Designing an antibody against the KAT2A bromodomain

The target is the bromodomain of human histone acetyltransferase KAT2A, a module that recognizes acetylated lysine.

Target sequence: KDPDQLYTTLKNLLAQIKSHPSAWPFMEPVKKSEAPDYYEVIRFPIDLKTMTERLRSRYYVTRKLFVADLQRVIANCREYNPPDSEYCRCASALEKFFYFKLKEG

Starting antibody Fv: VH: EVQLVQSGAEVKKPGSSVKVSCKASGGDFKRYTISWVRQAPGQGLEWMGGIFLIVGTTNYAQKFQGRVTITADESTSTAYMELSSLRSEDTAVYYCARLYSRSYYIEIWGQGTLVTVSS VL: NFMLTQPHSVSESPGKTVTISCTRSSGRIDNKILYWYQQRPGSAPTTVIYRAKRLASGVPDRFSGSIDSSSNSASLTISGLKTEDEADYYCQSYVGSPYYGVFGGGTKLTVL

Folding the sequences together gives this model.
């Protein structure tokens, strides 16, 4: 309802997500040198740095837009990587943390 | 440009140990997995173990469990594989290899280190 | 606890097509974790195919990869064979972990 209250809430939540031990795979856009075919497989890339930029530009006018981008971070990881990979383990841990934090608020 | 440069060939006696180094140049060493693969003369490739550098987790093939130790020194961008209780069947070329964490294939191989175990 | 089985050797004439198989003994073959390597005599291996079908950088498009789920196998196909293709070829996959690899036994390709 209050745009400044939403901004502060999402800023604090994103900071907590970025500080999570399992956030490291998602901190920056995937480099082509790290995965040569990533952008051929993943049509709608997103990462925590891009989300931080979107937050600062007031793109997240609703909580739902923020949750959708975060869910896409997780979904892209599962689409590109094998299910028993370290990256998918990180995605699952971060997803658990995220839903726990949503229940707090 | 990224390269993996391994230590030189070694001749060892049975029962001794060998420690092979693998120095990475270029790139962000911490973001990689380093795997060790060996190849006995006339034989195929055999995975020995690896280290996922960002979290420091190691994993070893069951065949080598208890004899192999894989470590890394981030300050020198160097990984190490130590194989103990050497036998003649451990004579092989030992490769280090780098996996980019997002592609799950070996992208860069070291040049190989011949270890000969003979009495 | 699975094996990847490859034919020991294959041979074919220049200009022709060869297919090298890689059959997984248990568990489902997964295209996300299936790779092919080429090793010329006296050299370290190099990657040819990743994610079962995708060409590594610098690999000619006469190399291709495929999966056959009904036979639980992968294939490496090389068309327009050249003498430079003479090498050992290995498939690889993983067991329960991104860095616990399993190699096939290798296939020696001879170009006659």
């Amino acid at each position: 309802k209050d745009p400044d209250q939403l901004y502060t809430t999402l800023k604090n939540l994103l900071a907590q997500i970025k500080s999570h031990p399992s956030a490291w795979p998602f901190m920056e856009p995937v480099k082509k040198s790290e995965a040569p075919d990533y952008y051929e497989v993943i049509r709608f890339p997103i990462d925590l740095k891009t989300m931080t930029e979107r937050l600062r530009s007031r793109y997240y006018v609703t909580r739902k837009l923020f949750v959708a981008d975060l869910q896409r971070v997780i979904a892209n990881c599962r689409e590109y990587n094998p299910p028993d990979s370290e990256y998918c383990r990180c995605a699952s841990a971060l997803e658990k943390f995220f839903y726990f934090k949503l229940k707090e608020g | 440009e990224v390269q993996l440069v391994q230590s030189g060939a070694e001749v060892k006696k049975p029962g001794s140990s060998v420690k092979v180094s693998c120095k990475a140049s270029g790139g962000d060493f911490k973001r990689y997995t380093i795997s060790w693969v060996r190849q006995a003369p006339g034989q195929g490739l055999e995975w020995m173990g690896g280290i996922f550098l960002i979290v420091g987790t190691t994993n070893y093939a069951q065949k080598f469990q208890g004899r192999v130790t894989i470590t890394a020194d981030e300050s020198t961008s160097t990984a190490y594989m130590e194989l103990s209780s050497l036998r003649s069947e451990d004579t092989a070329v030992y490769y280090c290899a780098r996996l980019y964490s997002r592609s799950y294939y070996i992208e860069i191989w070291g040049q190989g280190t011949l270890v000969t175990v003979s009495s | 606890n699975f094996m990847l089985t490859q034919p020991h050797s294959v041979s074919e004439s220049p200009g022709k097509t060869v297919t090298i198989s890689c059959t997984r003994s248990s568990g489902r073959i997964d295209n996300k974790i299936l790779y092919w390597y080429q090793q010329r005599p006296g050299s370290a291996p190099t990657t040819v195919i990743y994610r079962a079908k995708r060409l590594a950088s610098g690999v000619p498009d006469r190399f291709s990869g495929s999966i056959d789920s009904s036979s639980n196998s992968a294939s490496l196909t090389i068309s327009g064979l050249k003498t430079e293709d003479e090498a050992d070829y290995y498939c690889q996959s993983y067991v329960g972990s991104p860095y616990y690899g399993v190699f096939g036994g290798g296939t020696k390709l001879t170009v006659l």

The site spans helices and loops, offering aromatic rings (W24, Y80, Y87), prolines (P25, P36, P82) and acidic side chains (E34, D37, E40, E86). Antibody residues are marked HC for heavy chain or LC for light chain, and unmarked residues are the target's. Numbering is sequential along each chain and follows no antibody scheme.

All structures and effects here come from computer prediction, not experiment. Each step alters the incumbent, the best design so far, and is judged against it.

1. LC K32 and LC I33 both rest against P82. What happens with K to L at position 32 and I to L at position 33? The predicted effect is strongly negative, and the starting design stays. The antibody can no longer be placed reliably, so there are no trustworthy new contacts to explain the loss.

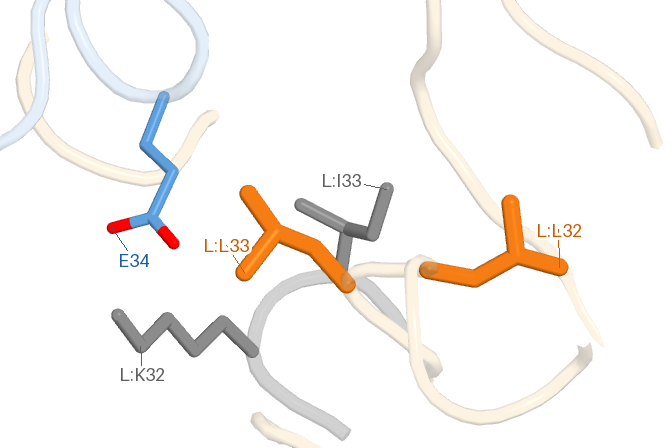
LC K to L at 32 and I to L at 33 near E34, with the old binder overlaid on the new pose, old side chains gray, new ones orange and target residues blue. Each close-up shows one of several predicted models, with close polar atoms joined by dashes; some don't hold up in repeat predictions, and the text doesn't count them.

2. HC Y105 grazes P36, and LC G96 grazes D84. How do Y to I at HC position 105 and G to I at LC position 96 fare? A slightly positive predicted effect makes this the incumbent. HC I105 only brushes P36 and D37, but LC I96 lies against P82 and S85. The added packing may just outweigh lost salt bridges to E34 and D37.

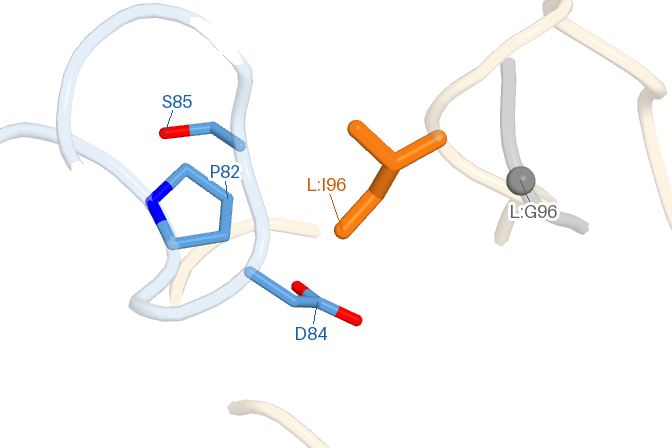
LC G to I at 96 beside P82, D84 and S85, with the old binder overlaid on the new pose.

3. HC D28 has no lasting contact, HC S101 skims E34, and LC I33 now skims P82. What follows from D to T at HC position 28, S to A at HC position 101 and I to L at LC position 33? The predicted effect is neutral, and nothing is kept. HC A101 meets E34 and hydrogen-bonds to Y87 through its backbone, while LC L33 covers P82. Since that leucine is tolerated here, losing LC K32 is the likelier culprit in step 1.

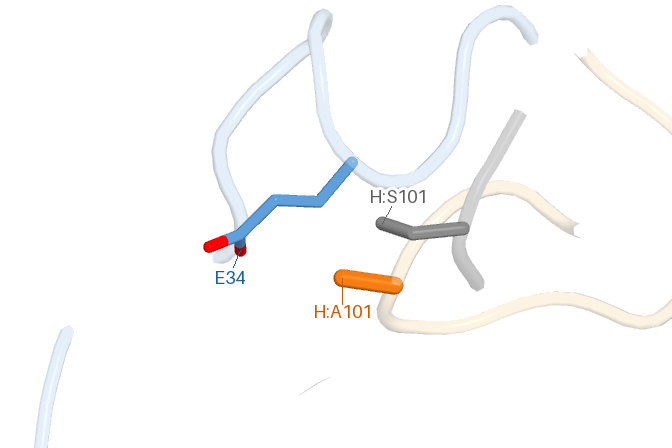
HC S to A at 101 beside E34.

4. HC R31 brushes K31 and E34, HC R102 lies against V30, E34 and Y87, and LC I96 against P82 and S85. What about R to Y at HC position 31, R to K at HC position 102 and I to L at LC position 96? The incumbent stays, as the predicted effect is negligible. HC Y31 finds W24, and LC L96 adds D84. HC K102 bonds to the P25 backbone and stays against E34, suggesting that another long cation can serve in this company.

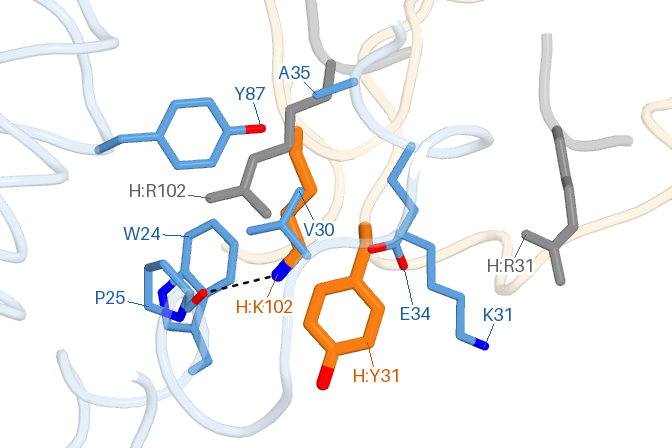
HC R to K at 102 and R to Y at 31 among W24, P25, V30, E34 and Y87.

5. HC I54 now lacks a steady partner, HC Y100 sits on P36, and LC I96 on P82 and S85. Where do I to L at HC position 54, Y to L at HC position 100 and I to G at LC position 96 lead? The predicted effect is positive, and all three carry forward. HC L54 reaches W24, HC L100 settles against E34, and HC R102 regains its E34 salt bridge. The leucines may seat the HC loops better, while the return to glycine suggests that packing by LC I96 is dispensable.

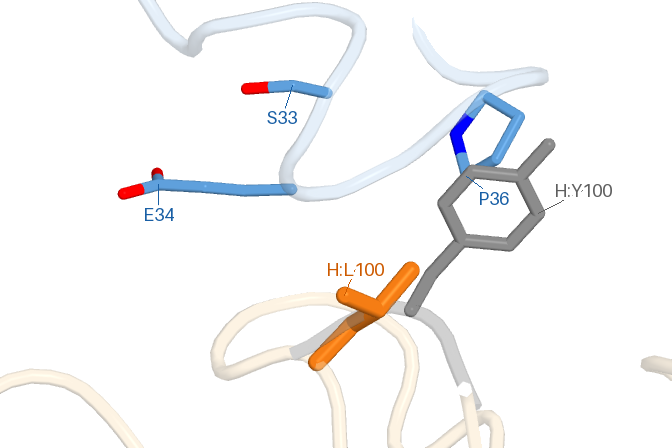
HC Y to L at 100 with S33, E34 and P36.

6. HC R31 forms a salt bridge with E34, HC L100 leans on that same glutamate, and LC R54 pairs with D37 and E40. What comes of R to N at HC position 31, L to H at HC position 100 and R to Y at LC position 54? Here the predicted effect is strongly negative, and the changes are dropped. No dependable arrangement emerges, plausibly because two positive charges facing an acidic surface disappear together.

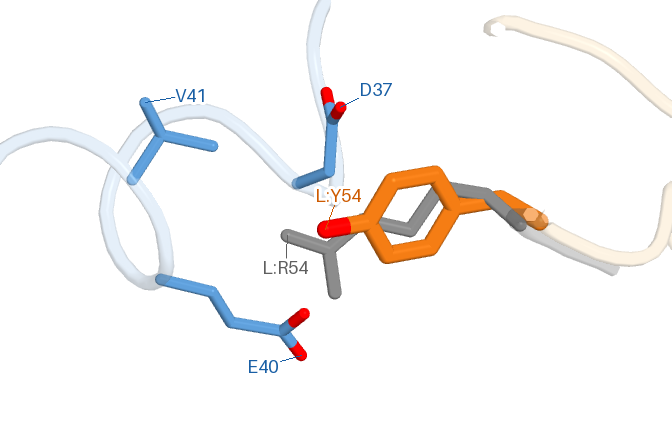
LC R to Y at 54 with D37, E40 and V41.

7. HC L54 touches W24, HC R102 engages P25, V30, E34 and Y87, and LC R54 pairs with D37 and E40. How does the design take L to I at HC position 54, R to V at HC position 102 and R to H at LC position 54? The incumbent holds, for the predicted effect is negative. HC I54 still touches W24, HC V102 meets V30, E34, A35 and Y80, and LC H54 rests on D37. Both arginines' salt bridges and the bond to P25 are gone, and packing probably cannot repay them.

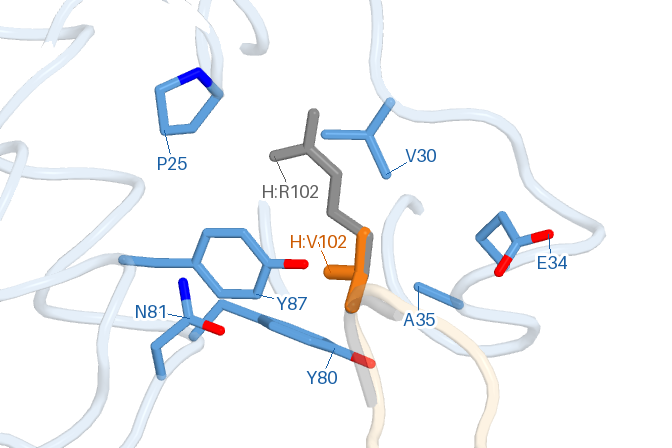
HC R to V at 102 among P25, V30, E34, A35, Y80 and Y87.

8. HC L100 contacts E34, HC I105 contacts P36, and HC I106 has no regular partner. What results from L to Y at position 100, I to Y at position 105 and I to T at position 106? A large negative predicted effect rules them out. The placement becomes uncertain. Both tyrosines occur in the starting design, so the threonine may disturb the loop's support, though it is not tested alone.

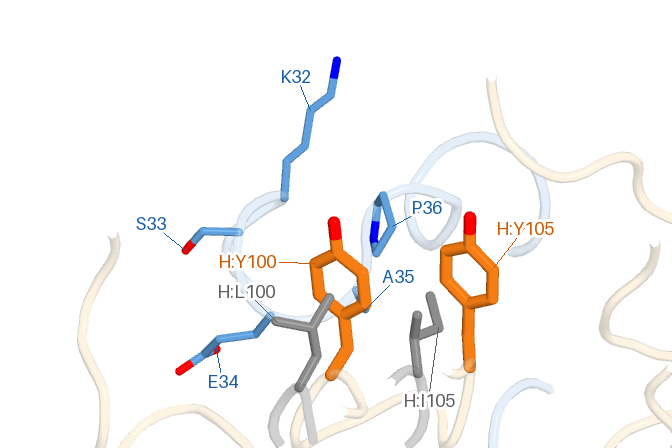
HC L to Y at 100 and I to Y at 105 near S33, E34 and P36.

9. HC F52 lies on W24, while HC I34 and LC S97 make no steady contact. What do I to T at HC position 34, F to W at HC position 52 and S to G at LC position 97 bring? The predicted effect is positive, giving a new incumbent. HC W52 spans W24, E86 and Y87, and HC S101 gains a hydrogen bond to E34. The larger ring plausibly fills this patch better, although the other changes, still without steady contacts, could influence loop shape.

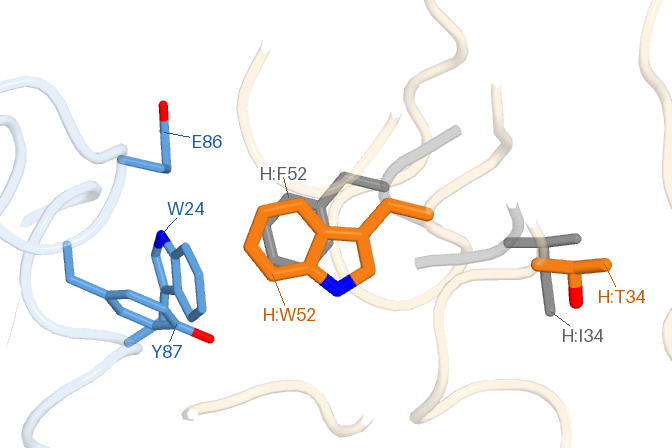
HC F to W at 52 and I to T at 34 with W24, E86 and Y87.

10. HC S101 hydrogen-bonds to E34 and, through its backbone, to Y87, while LC N31 has no stable contact. What of S to A at HC position 101 with N to K at LC position 31? There is little predicted effect, and neither is kept. HC A101 only grazes Y87, and LC K31 finds no partner. The contacts do not explain why these losses cost so little.

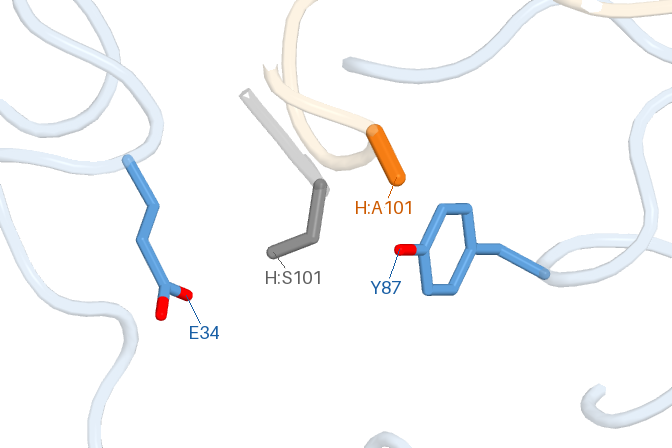
HC S to A at 101 with E34 and Y87.

11. Neither LC L55 nor LC Y99 steadily touches the target. What if S to A at HC position 101, the partner of E34 and Y87, comes with L to R at LC position 55 and Y to N at LC position 99? Again the predicted effect is neutral, leaving the incumbent in place. HC A101 rests on E34 and retains the backbone bond to Y87, which needs no serine hydroxyl.

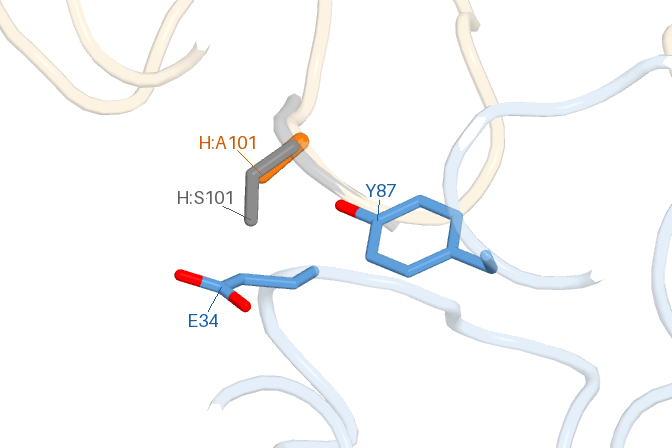
E34 and Y87 around HC S to A at 101.

12. HC I105 rests on P36, HC S101 bonds to E34 and Y87, and LC P98 has no steady partner. How do S to A at HC position 101, I to E at HC position 105 and P to K at LC position 98 compare? With an essentially flat predicted effect, none is adopted. HC A101 behaves as in step 11, and HC E105 merely brushes P36. HC L100 now covers that proline, perhaps compensating.

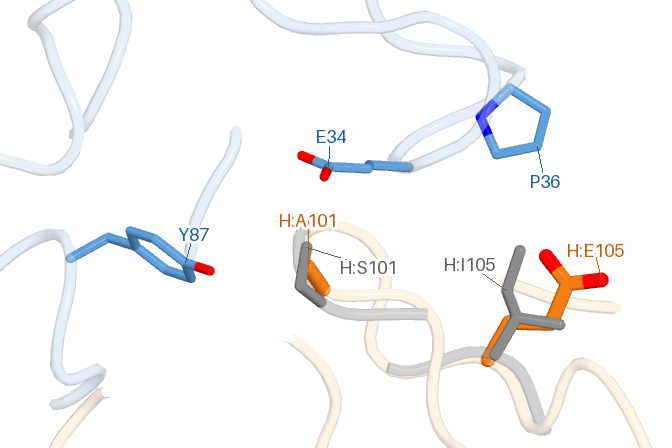
HC S to A at 101 and I to E at 105 with E34, P36 and Y87.

13. HC S103 bonds to the E34 backbone and touches A35, HC Y104 lies on Y87, and LC R51 holds D37 and Y80. What happens after S to M at HC position 103, Y to D at HC position 104 and R to K at LC position 51? The predicted effect is sharply negative, so the incumbent stands. The complex cannot be modelled with confidence. Crowding by methionine, an extra acid near an acidic surface or lysine's more limited hydrogen bonding could each contribute.

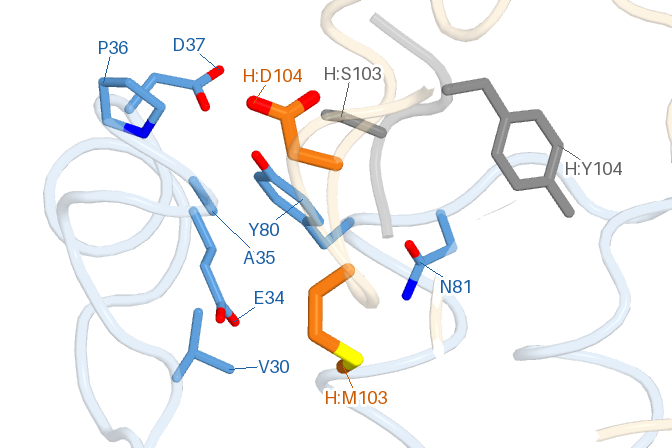
HC S to M at 103 and Y to D at 104 near E34, A35, D37 and Y80, with the old binder overlaid on the new pose.

14. HC T33 has no lasting contact, and LC D30 skims P82 and P83. What is the result of T to I at HC position 33 and D to N at LC position 30? The predicted effect is probably negative, and both are set aside. Neither new residue engages the target, yet HC S101 and HC S103 each lose a bond to E34, and HC Y104 shifts from Y87 to S85. Any harm seems indirect.

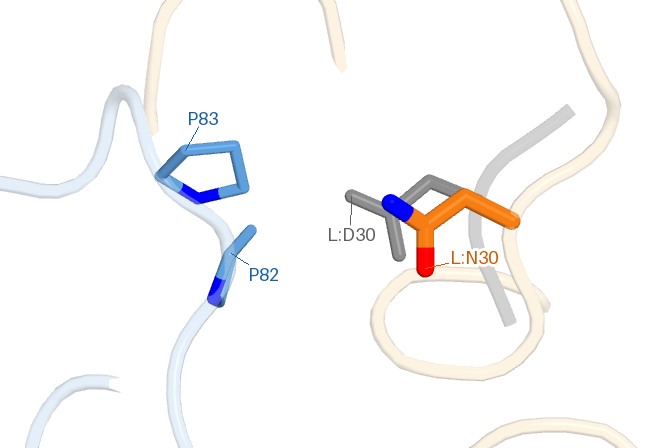
LC D to N at 30 beside P82 and P83.

15. HC S103 sits against E34 and A35, LC Y50 against P36 and D37, and LC R51 against D37 and Y80. How about S to Y at HC position 103, Y to W at LC position 50 and R to N at LC position 51? The set is discarded after a strongly negative predicted effect. No reliable placement remains. As in step 13, HC S103 is enlarged and LC R51 replaced, so either may matter, but their roles cannot be separated.

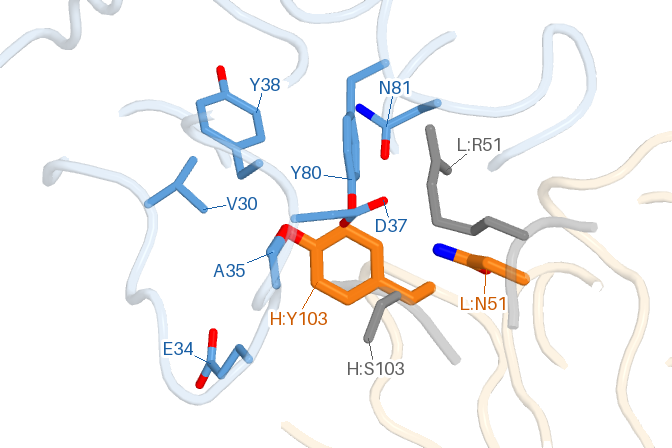
HC S to Y at 103 and LC R to N at 51 near E34, A35, D37 and Y80.

16. HC I105 touches P36, LC K32 bonds to the backbones of R78, E79 and N81, and LC R54 pairs with D37 and E40. Where do I to T at HC position 105, K to T at LC position 32 and R to I at LC position 54 leave the design? The predicted effect is negative by a wide margin, and the incumbent remains. The antibody's position is unresolved. Losing two cationic anchors is a likely cause, consistent with steps 1 and 6.

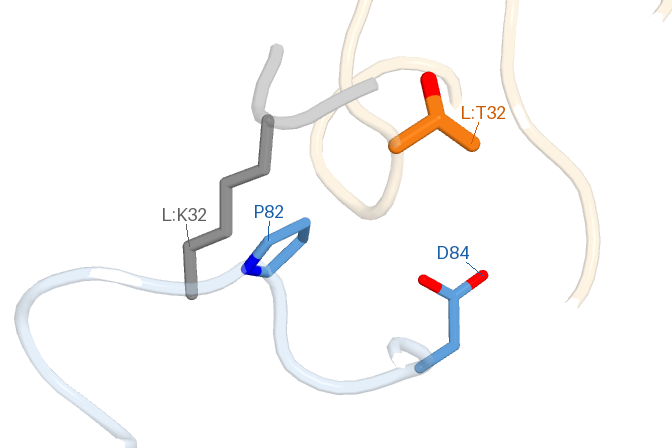
LC K to T at 32 near P82 and D84, with the old binder overlaid on the new pose.

17. HC W52 covers W24, E86 and Y87, HC S101 bonds to E34 and Y87, and HC I105 meets P36. What follows from W to I at position 52, S to L at position 101 and I to Y at position 105? A large negative predicted effect means none is kept. HC L101 and HC Y105 keep their predecessors' partners, but HC I52 only grazes E86, and HC R102 loses its packing against P25 and Y87. Losing the broad ring may be the main cost, though the bulkier loop residues could also displace the arginine.

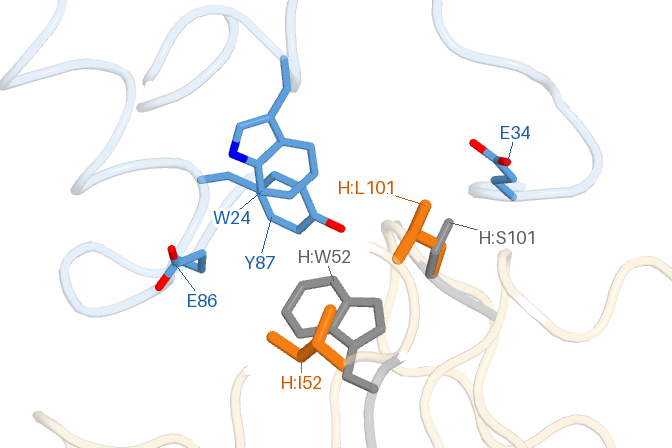
HC S to L at 101 and W to I at 52 with W24, E34, E86 and Y87.

The best design is the incumbent from step 9. It carries HC T34, HC W52, HC L54, HC L100, HC I105 and LC G97. Their combined predicted effect relative to the start is strongly positive, although confidence in the modelled interface is moderate.

Final sequence: VH: EVQLVQSGAEVKKPGSSVKVSCKASGGDFKRYTTSWVRQAPGQGLEWMGGIWLLVGTTNYAQKFQGRVTITADESTSTAYMELSSLRSEDTAVYYCARLLSRSYIIEIWGQGTLVTVSS VL: NFMLTQPHSVSESPGKTVTISCTRSSGRIDNKILYWYQQRPGSAPTTVIYRAKRLASGVPDRFSGSIDSSSNSASLTISGLKTEDEADYYCQSYVGGPYYGVFGGGTKLTVL

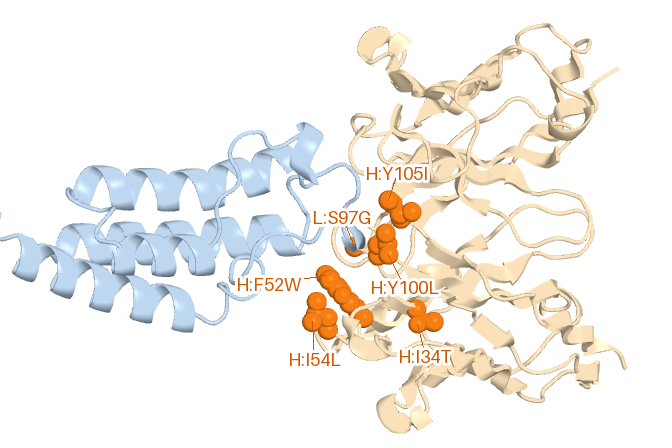
The final complex, with the target pale blue, the binder pale orange and side chains that differ from the start as orange spheres.

What does this target want? Because changes always come in groups, the answer is an inference. The predictions favor well-placed positive charges: HC R102 reaching P25 and E34, HC R31 beside E34, LC R51 at D37 and Y80, LC R54 at D37 and E40, and LC K32 against the backbone around N81. They also favor a broad aromatic at HC 52 across W24, E86 and Y87, leucines at HC 54 and HC 100, a small polar residue at HC 103 and retention of HC Y104.

HC 101 tolerates alanine, and HC 105 appears fairly permissive. The predictions disfavor combinations that strip the cationic anchors, enlarge HC 103 or shrink HC 52.